Biochemist: The target is a bacterial acyl-CoA dehydrogenase.

Target sequence: MIGEPGEGFKIAMSAIDQGRFTVAAGACGLIRACLEASVKYCHERQAFGQEIGRFQLVQQMIAKMVRGYETSRLLVFRAAELKNRGIRNTRETSLAKWHACDCAFEAANDAVQIHGAYGYSNEYPVERYLRNARGAVIYEGTREIHTILQAEYALGYRVDKPLRCPQPPAQGYEAVAARG

Starting minibinder: MRDLRDLDPAEALELARRALEQFGDEAERFDDILVVAGMVDVGDDDGDVYFVMAYVDADTLEVRDAEAFLLEENDR

In silico complex, binder last:
């Protein structure tokens, strides 16, 4: 019985990090879906005698989706690498979720813009992508929670504690902390 | 940092199918896409571990594309 309260808290903290990691990876996929839909539409739709992908304002939106996808997947990969090594990755997962979800929301908005009036049609998925991206910003910690968390890490107001495991012998406990 | 395109497409697709089996209940769905991500062990628990992101058609469950990257082996 002695470990149950501490173990329950540790398990809940791990489950929260796992959910944020999963949402972050999903948001990467949503950015990619917005990018693919937009690129396809850019080749299908013409205006003023050329594909709309030839207009630099459209190209800017496409480039932002590329940037958001590439940066978000790298943050997710970093969180995954730490997780695989058994290293506490709360900061990295929070950053990945925050960034990927913001990028996915921006990508979905730009995808709707690129599709113009057809972006609100049931024939194209981009408005549904926008609703999904909005939800992703909210669940598994809002943008506000993640911004505070990142600032707390940067300011030194938050540090990750070692996993609660059997304490080392008395000399090891203090010596390990001092060496750290 | 490891190269995010560590495996060829055929190997990535095989790992994506394993990821879908293992993490499909945790996948994120966005209308017509299903995104599955997770670490996939090859062989026994001490084998190579890959980080996999699979992009799956949400209606047919066909893997449209995948990325898989070898992670260093960790102590368990």
């Amino acid at each position: 019985m002695i470990g149950e309260p501490g173990e329950g808290f540790k398990i809940a903290m791990s489950a929260i990090d796992q959910g944020r990691f999963t949402v972050a990876a999903g948001a990467c996929g949503l950015i990619r879906a917005c990018l693919e839909a937009s690129v396809k539409y850019c080749h299908e739709r013409q205006a003023f005698g050329q594909e709309i992908g030839r207009f630099q304002l459209v190209q800017q939106m496409i480039a932002k989706m590329v940037r958001g996808y590439e940066t978000s997947r790298l943050l997710v990969f970093r969180a995954a690498e730490l997780k695989n090594r058994g290293i506490r990755n709360t900061r990295e997962t929070s950053l990945a979720k925050w960034h990927a979800c913001d990028c996915a929301f921006e990508a979905a908005n730009d995808a709707v813009q690129i599709h113009g009036a057809y972006g609100y049609s049931n024939e194209y998925p981009v408005e549904r992508y926008l609703r999904n991206a909005r939800g992703a910003v909210i669940y598994e910690g809002t943008r506000e929670i993640h911004t505070i968390l990142q600032a707390e890490y940067a300011l030194g107001y938050r540090v990750d504690k070692p996993l609660r495991c059997p304490q080392p012998p008395a000399q090891g406990y203090e010596a390990v902390a001092a060496r750290g | 940092m490891r190269d995010l395109r560590d495996l060829d497409p055929a190997e990535a697709l095989e790992l994506a199918r394993r990821a879908l089996e293992q993490f499909g209940d945790e996948a994120e769905r966005f209308d017509d896409i299903l995104v599955v991500a997770g670490m996939v062990d090859v062989g026994d628990d001490d084998g190579d571990v890959y980080f996999v992101m699979a992009y799956v058609d949400a209606d047919t469950l066909e893997v449209r594309d995948a990325e898989a990257f070898l992670l260093e082996e960790n102590d368990r």

Structural biologist: Every structure and effect we discuss comes from a computed prediction rather than a measurement.

Biochemist: The first step is I33V. The binder's I33, on its second strand, rests against target A33. What does the mutation do to binding?

Structural biologist: It is predicted to impair binding severely, and the variant has no reliable placement on the target. Valine is one carbon shorter, so it may fall short of the small alanine opposite. The starting design remains our reference.

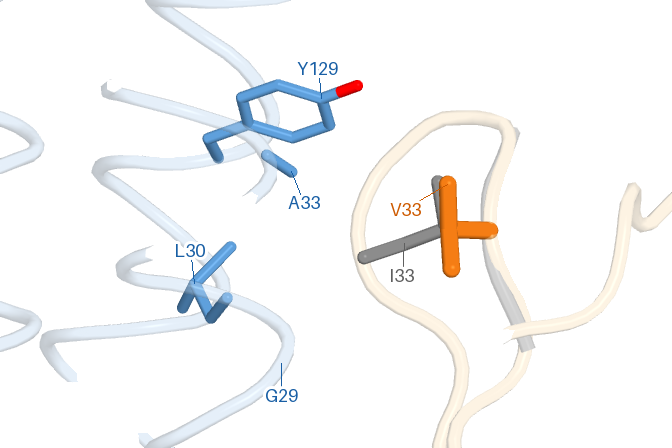
I33V overlaid on the earlier pose near target G29, L30, A33 and Y129, with the old side chain gray, the new one orange and target residues blue. Here and below, any dashes link polar atoms that lie close in one sampled model; the description keeps to bonds found in a majority of the models.

Biochemist: Binder Y55, on the third strand, lies against target G29 and R32 and hydrogen-bonds to target Y69. True or false: Y55F and the reference bind about equally?

Structural biologist: False; the variant is predicted to bind far worse, with no dependable pose. Phenylalanine keeps the ring but lacks the hydroxyl, which suggests that the hydrogen bond matters.

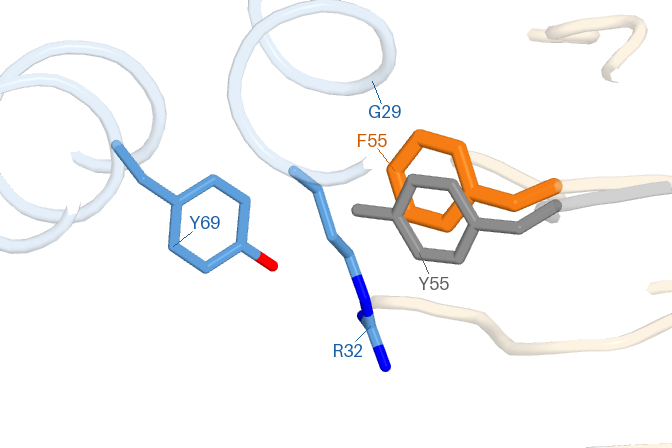
Y55F overlaid on the earlier pose, with target G29, R32 and Y69.

Biochemist: Back to the isoleucine against target A33. Is I33L expected to enhance or reduce affinity?

Structural biologist: It is expected to enhance it, and becomes the reference. Leucine brushes target G29, L30, A33 and Y129, while binder M1 gains contact with target L74. Those contacts are light, but branching farther from the backbone may suit this patch better than the shape of isoleucine or valine.

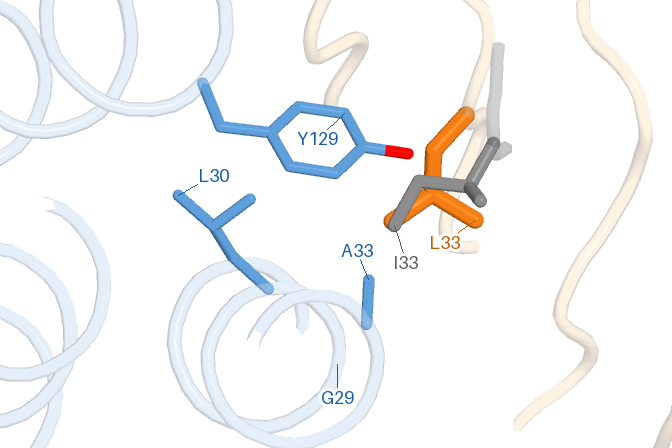
I33L beside target G29, L30, A33 and Y129.

Biochemist: Binder V35, on the same strand, sits over target G26 and G29. If we introduce V35T, is binding predicted to drop?

Structural biologist: No, it's predicted to rise, so we carry T35 forward. It lies against target A25 and G29. Binder E26 gains a hydrogen bond to target Q18, and binder F30 and L33 gain packing on target A136 and L30, respectively, though a few other contacts go. Threonine is about valine's size and its hydroxyl shows no bond to the target, so the benefit may come from a subtle reseating.

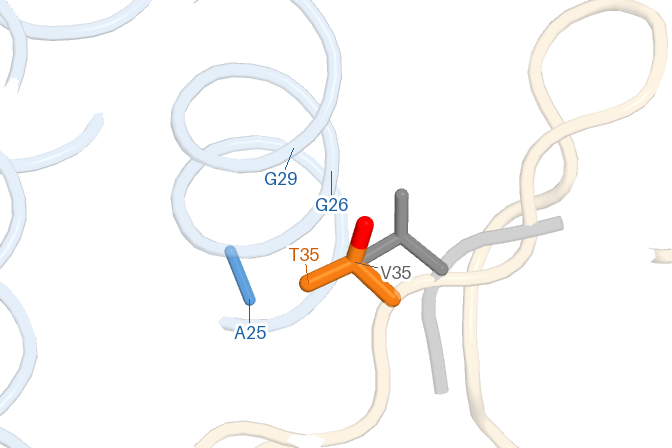
V35T with target A25, G26 and G29.

Biochemist: Binder L33 now nestles against target L30, A33 and Y129. Is L33F predicted to bind more strongly?

Structural biologist: No, it appears to bind much more weakly. The ring touches target G29, A33 and Y129, but the binder shifts, losing hydrogen bonds from its E26 to target Q18 and from its D31 backbone to target N132. Phenylalanine is probably too bulky here.

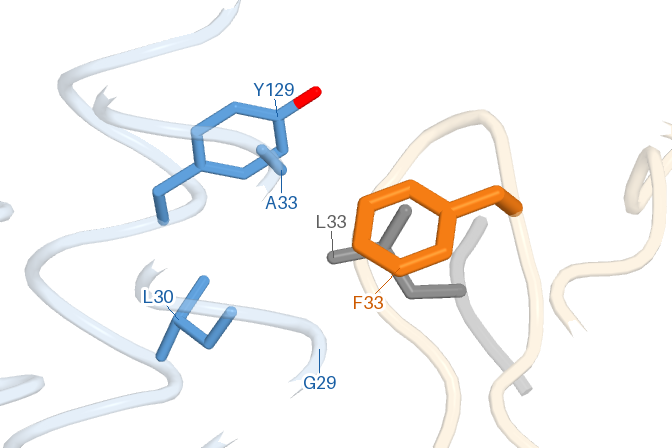
L33F among target G29, L30, A33 and Y129.

Biochemist: Binder V49, on the third strand, only grazes target N84. What does V49T do?

Structural biologist: It improves predicted binding and joins L33 and T35 in the reference. Threonine still only grazes N84, so the local contact doesn't explain the gain. Elsewhere, binder F30 picks up target V23, and binder F51 and M53 pick up target R73, while binder D32 loses its hydrogen bond to target Y129.

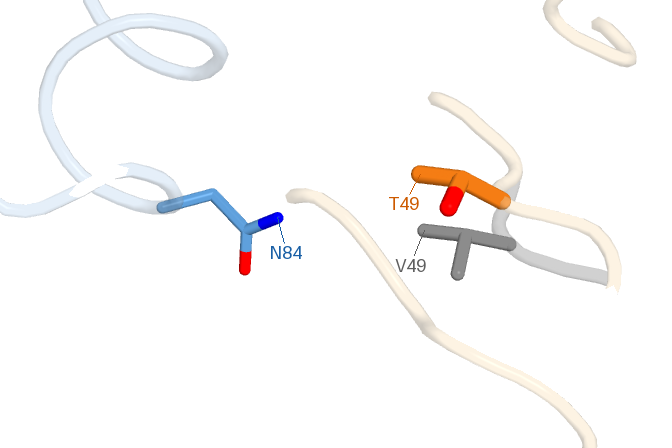
V49T next to target N84.

Biochemist: Binder L4, on the first strand, leans on target F77. Would it be true to say that L4T binds about as well as the reference?

Structural biologist: No, its predicted binding is far worse. Threonine makes no lasting target contact, and binder F51 loses target R73. A short, polar side chain probably cannot cover the aromatic ring as leucine does.

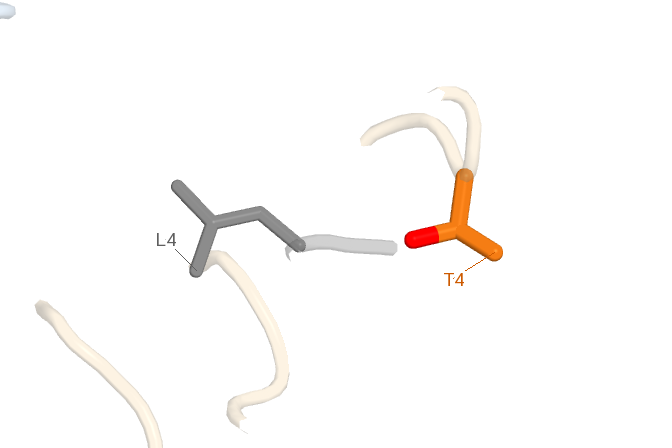
L4T, with the old binder overlaid on the new pose and no target residue close enough to draw.

Biochemist: Binder E28, in a loop, lies along target T22 and V23. Should we expect E28K to raise or lower affinity?

Structural biologist: Expect a large reduction. Lysine keeps those neighbors, adds target G19 and even forms a salt bridge with target E140. But the pose moves, and binder E26 loses both its hydrogen bond to target Q18 and its salt bridge to target K83. The new ion pair seems to come at the expense of the overall fit.

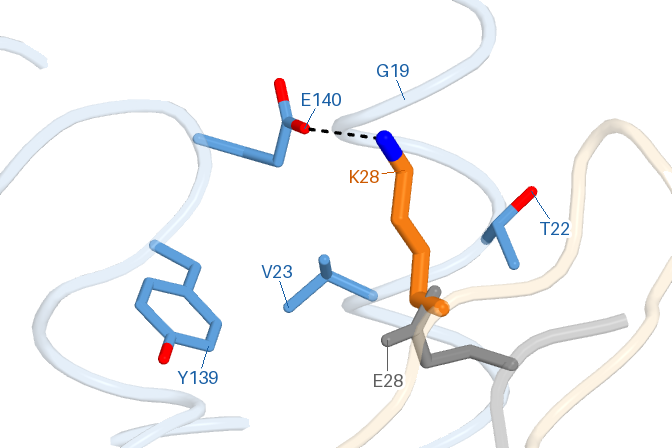
E28K with target G19, T22, V23, Y139 and E140.

Biochemist: Take that E26, in the binder's helix, paired with target Q18 and K83. Assuming E26Q, does predicted binding drop?

Structural biologist: Yes, steeply, and no trustworthy pose emerges. Glutamine has the same reach and can still hydrogen-bond, but it is neutral, so losing the salt bridge is a likely cause.

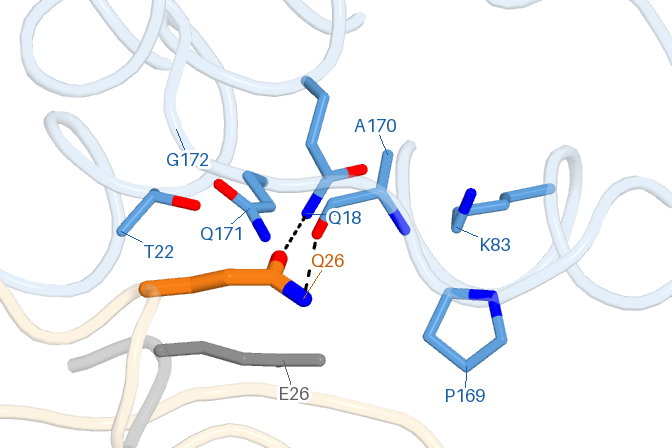
E26Q with nearby target residues, including Q18, T22 and K83.

Biochemist: E26D keeps the charge at the position facing Q18 and K83. Is it predicted to bind more strongly than the reference?

Structural biologist: No, it appears far weaker. Aspartate holds neither partner and just skims target T22, while binder F30, D31 and L33 each lose a packing contact. Together with the glutamine result, this suggests a need for both charge and length.

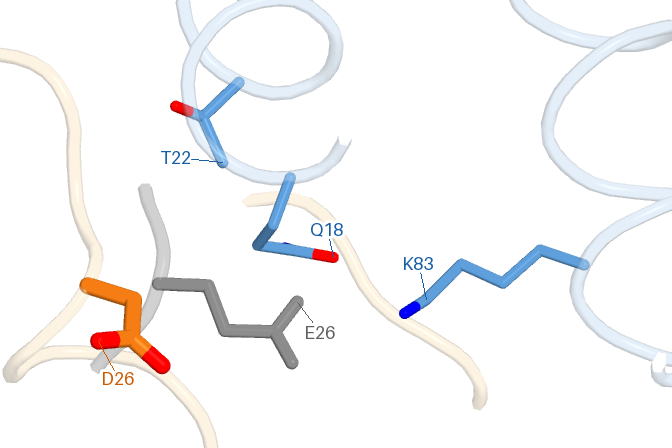
E26D with target Q18, T22 and K83.

Biochemist: Binder D41, on the second strand, makes glancing contact with target N84. How does D41H affect binding?

Structural biologist: It leaves predicted binding essentially unchanged, and the reference keeps D41. Histidine has no persistent target contact, and binder D31 stops packing against target Y129. Position 41 probably contributes little from the rim of the interface.

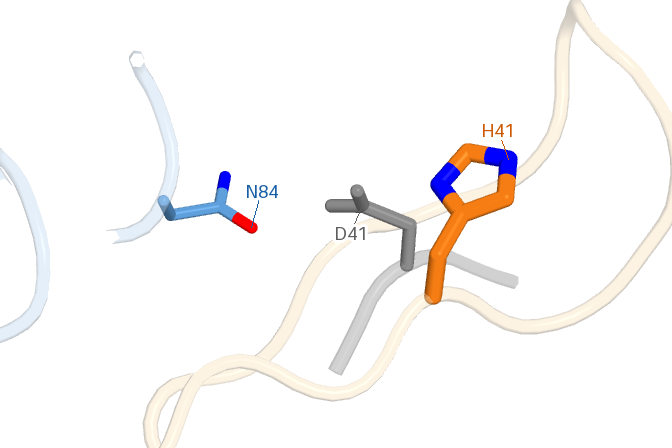
D41H near target N84.

Biochemist: Binder M53, on the third strand, contacts target C28 and R73. I claim M53I binds about like the reference. True or false?

Structural biologist: False; it is predicted to be much worse, and its position on the target is uncertain. Methionine is long and flexible, whereas isoleucine carries its bulk near the backbone and may be unable to fit the same space.

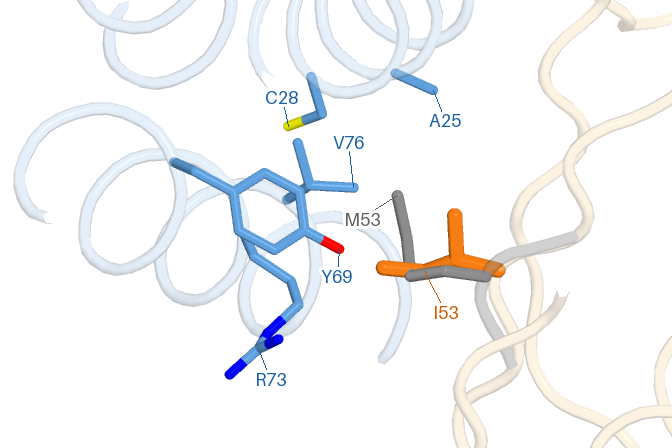
M53I overlaid on the earlier pose, with target A25, C28, Y69, R73 and V76.

Biochemist: Binder E67, on the fourth strand, forms salt bridges with target R32 and R73, and both touches and hydrogen-bonds to target Y69. Is E67R expected to help or hurt affinity?

Structural biologist: It is expected to hurt badly, leaving no convincing pose. The mutation removes the partner of two arginines and sets a third positive charge beside them, presumably replacing attraction with repulsion.

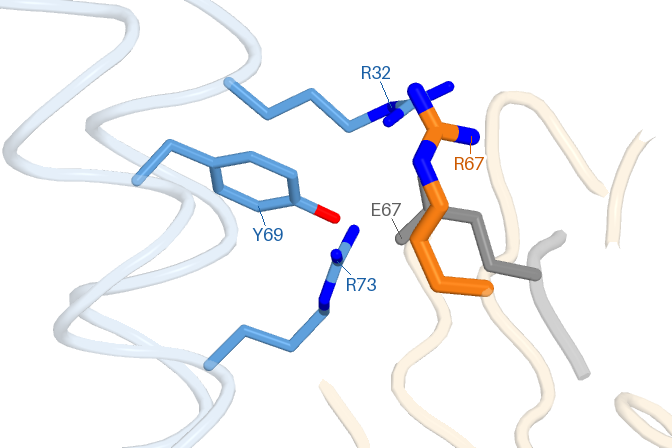
E67R overlaid on the earlier pose, with target R32, Y69 and R73.

Biochemist: Return to binder E28, against target T22 and V23. With E28Q, is binding predicted to fall?

Structural biologist: Yes, by a lot. Glutamine keeps both contacts and adds target G26, yet binder F30, A37 and F51 lose target V23, F21 and R73, respectively. The negative charge may matter, although E28 shows no salt bridge that would explain why.

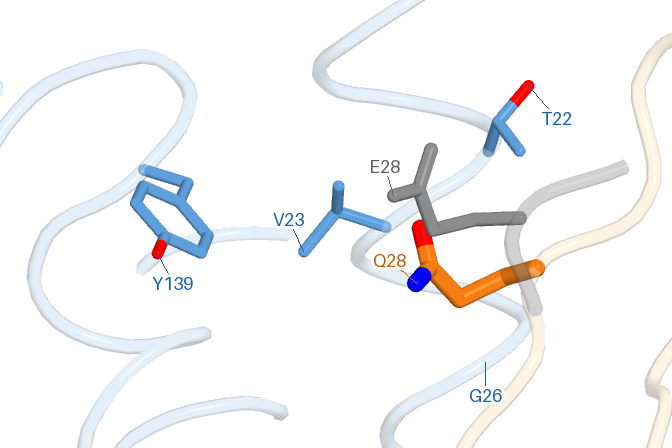
E28Q with target T22, V23, G26 and Y139.

Biochemist: Binder Y55 now packs against target G29, R32 and Y69, still hydrogen-bonding to that tyrosine. Is Y55K predicted to bind more tightly?

Structural biologist: No, it appears to bind far more weakly and cannot be placed with confidence. Lysine gives up the ring and hydroxyl and brings a positive charge near R32. Since phenylalanine also fares poorly, the site seems to favor the whole tyrosine side chain.

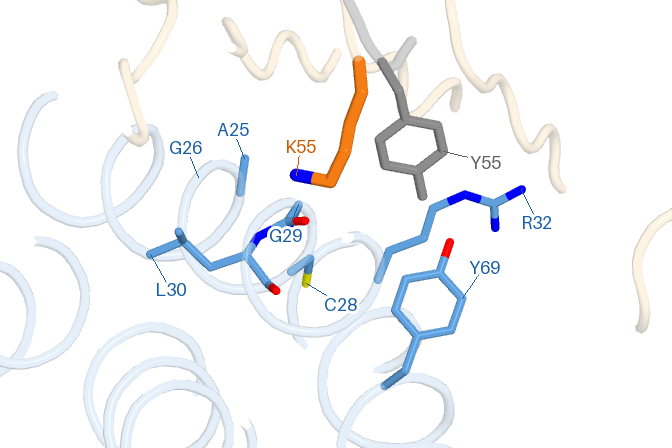
Y55K overlaid on the earlier pose, with target residues including G29, R32 and Y69.

Biochemist: What does E28D do, shortening the binder's acid that lies on target T22 and V23?

Structural biologist: It sharply impairs predicted binding, and no reliable pose is found. Charge alone is apparently insufficient. With lysine and glutamine also much worse, I infer that this loop needs glutamate's length and charge together.

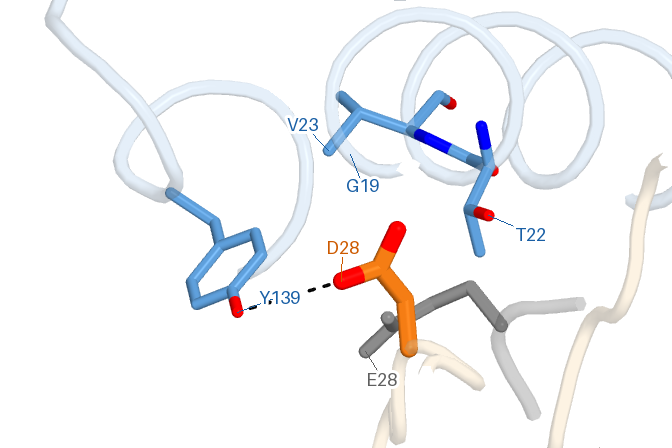
E28D with target G19, T22, V23 and Y139.

Biochemist: E67L puts a hydrophobic side chain where the binder's glutamate engages target R32, Y69 and R73. True or false: it binds about as well as the reference?

Structural biologist: False; the prediction is far worse. Leucine touches R32 and Y69 but cannot form the salt bridges or hydrogen bond. The binder shifts, its F30 losing target L30 and N132, and its D31 losing packing on target R128. So even without arginine's repulsion, removing the acid appears costly.

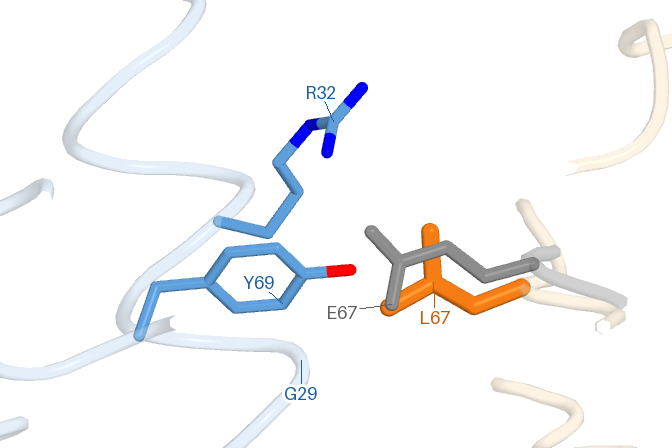
E67L with target G29, R32 and Y69, the old binder overlaid on the new pose.

Biochemist: Which design is best overall?

Structural biologist: I33L+V35T+V49T, which is predicted to bind far better than the start and has a confidently modelled interface.

Final sequence: MRDLRDLDPAEALELARRALEQFGDEAERFDDLLTVAGMVDVGDDDGDTYFVMAYVDADTLEVRDAEAFLLEENDR

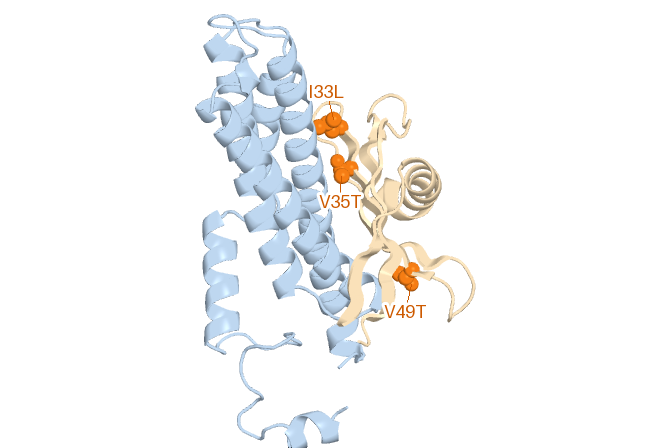
The final complex, with the target pale blue, the binder pale orange and side chains that differ from the start as orange spheres.

Biochemist: What does this target want from a binder?

Structural biologist: The predictions favor a sheet whose side chains fit closely against the target's helices. That means leucine at binder position 33, where valine seems too short and phenylalanine too large, threonine at 35 over target A25 and G29, and flexible methionine at 53 by target C28 and R73. Threonine is also preferred at 49, for unclear reasons, while 41 tolerates histidine. Target F77 is covered by the binder's hydrophobic L4, M39, F51 and L71, and the binder's loop adds F30 against target L30 and A136 and D31 paired with target R128. Of those six, only L4 is tested by mutation.

For the polar contacts, the predictions favor binder Y55 bonded to target Y69, and three full-length glutamates: E26 reaching target Q18 and K83, E28 along target T22 and V23, and E67 engaging target R32 and R73. They argue against neutralizing any of these acids, shortening E26 or E28, placing positive charge at 28, 55 or 67, removing the hydroxyl of Y55, or putting short, branched side chains at 4 or 53.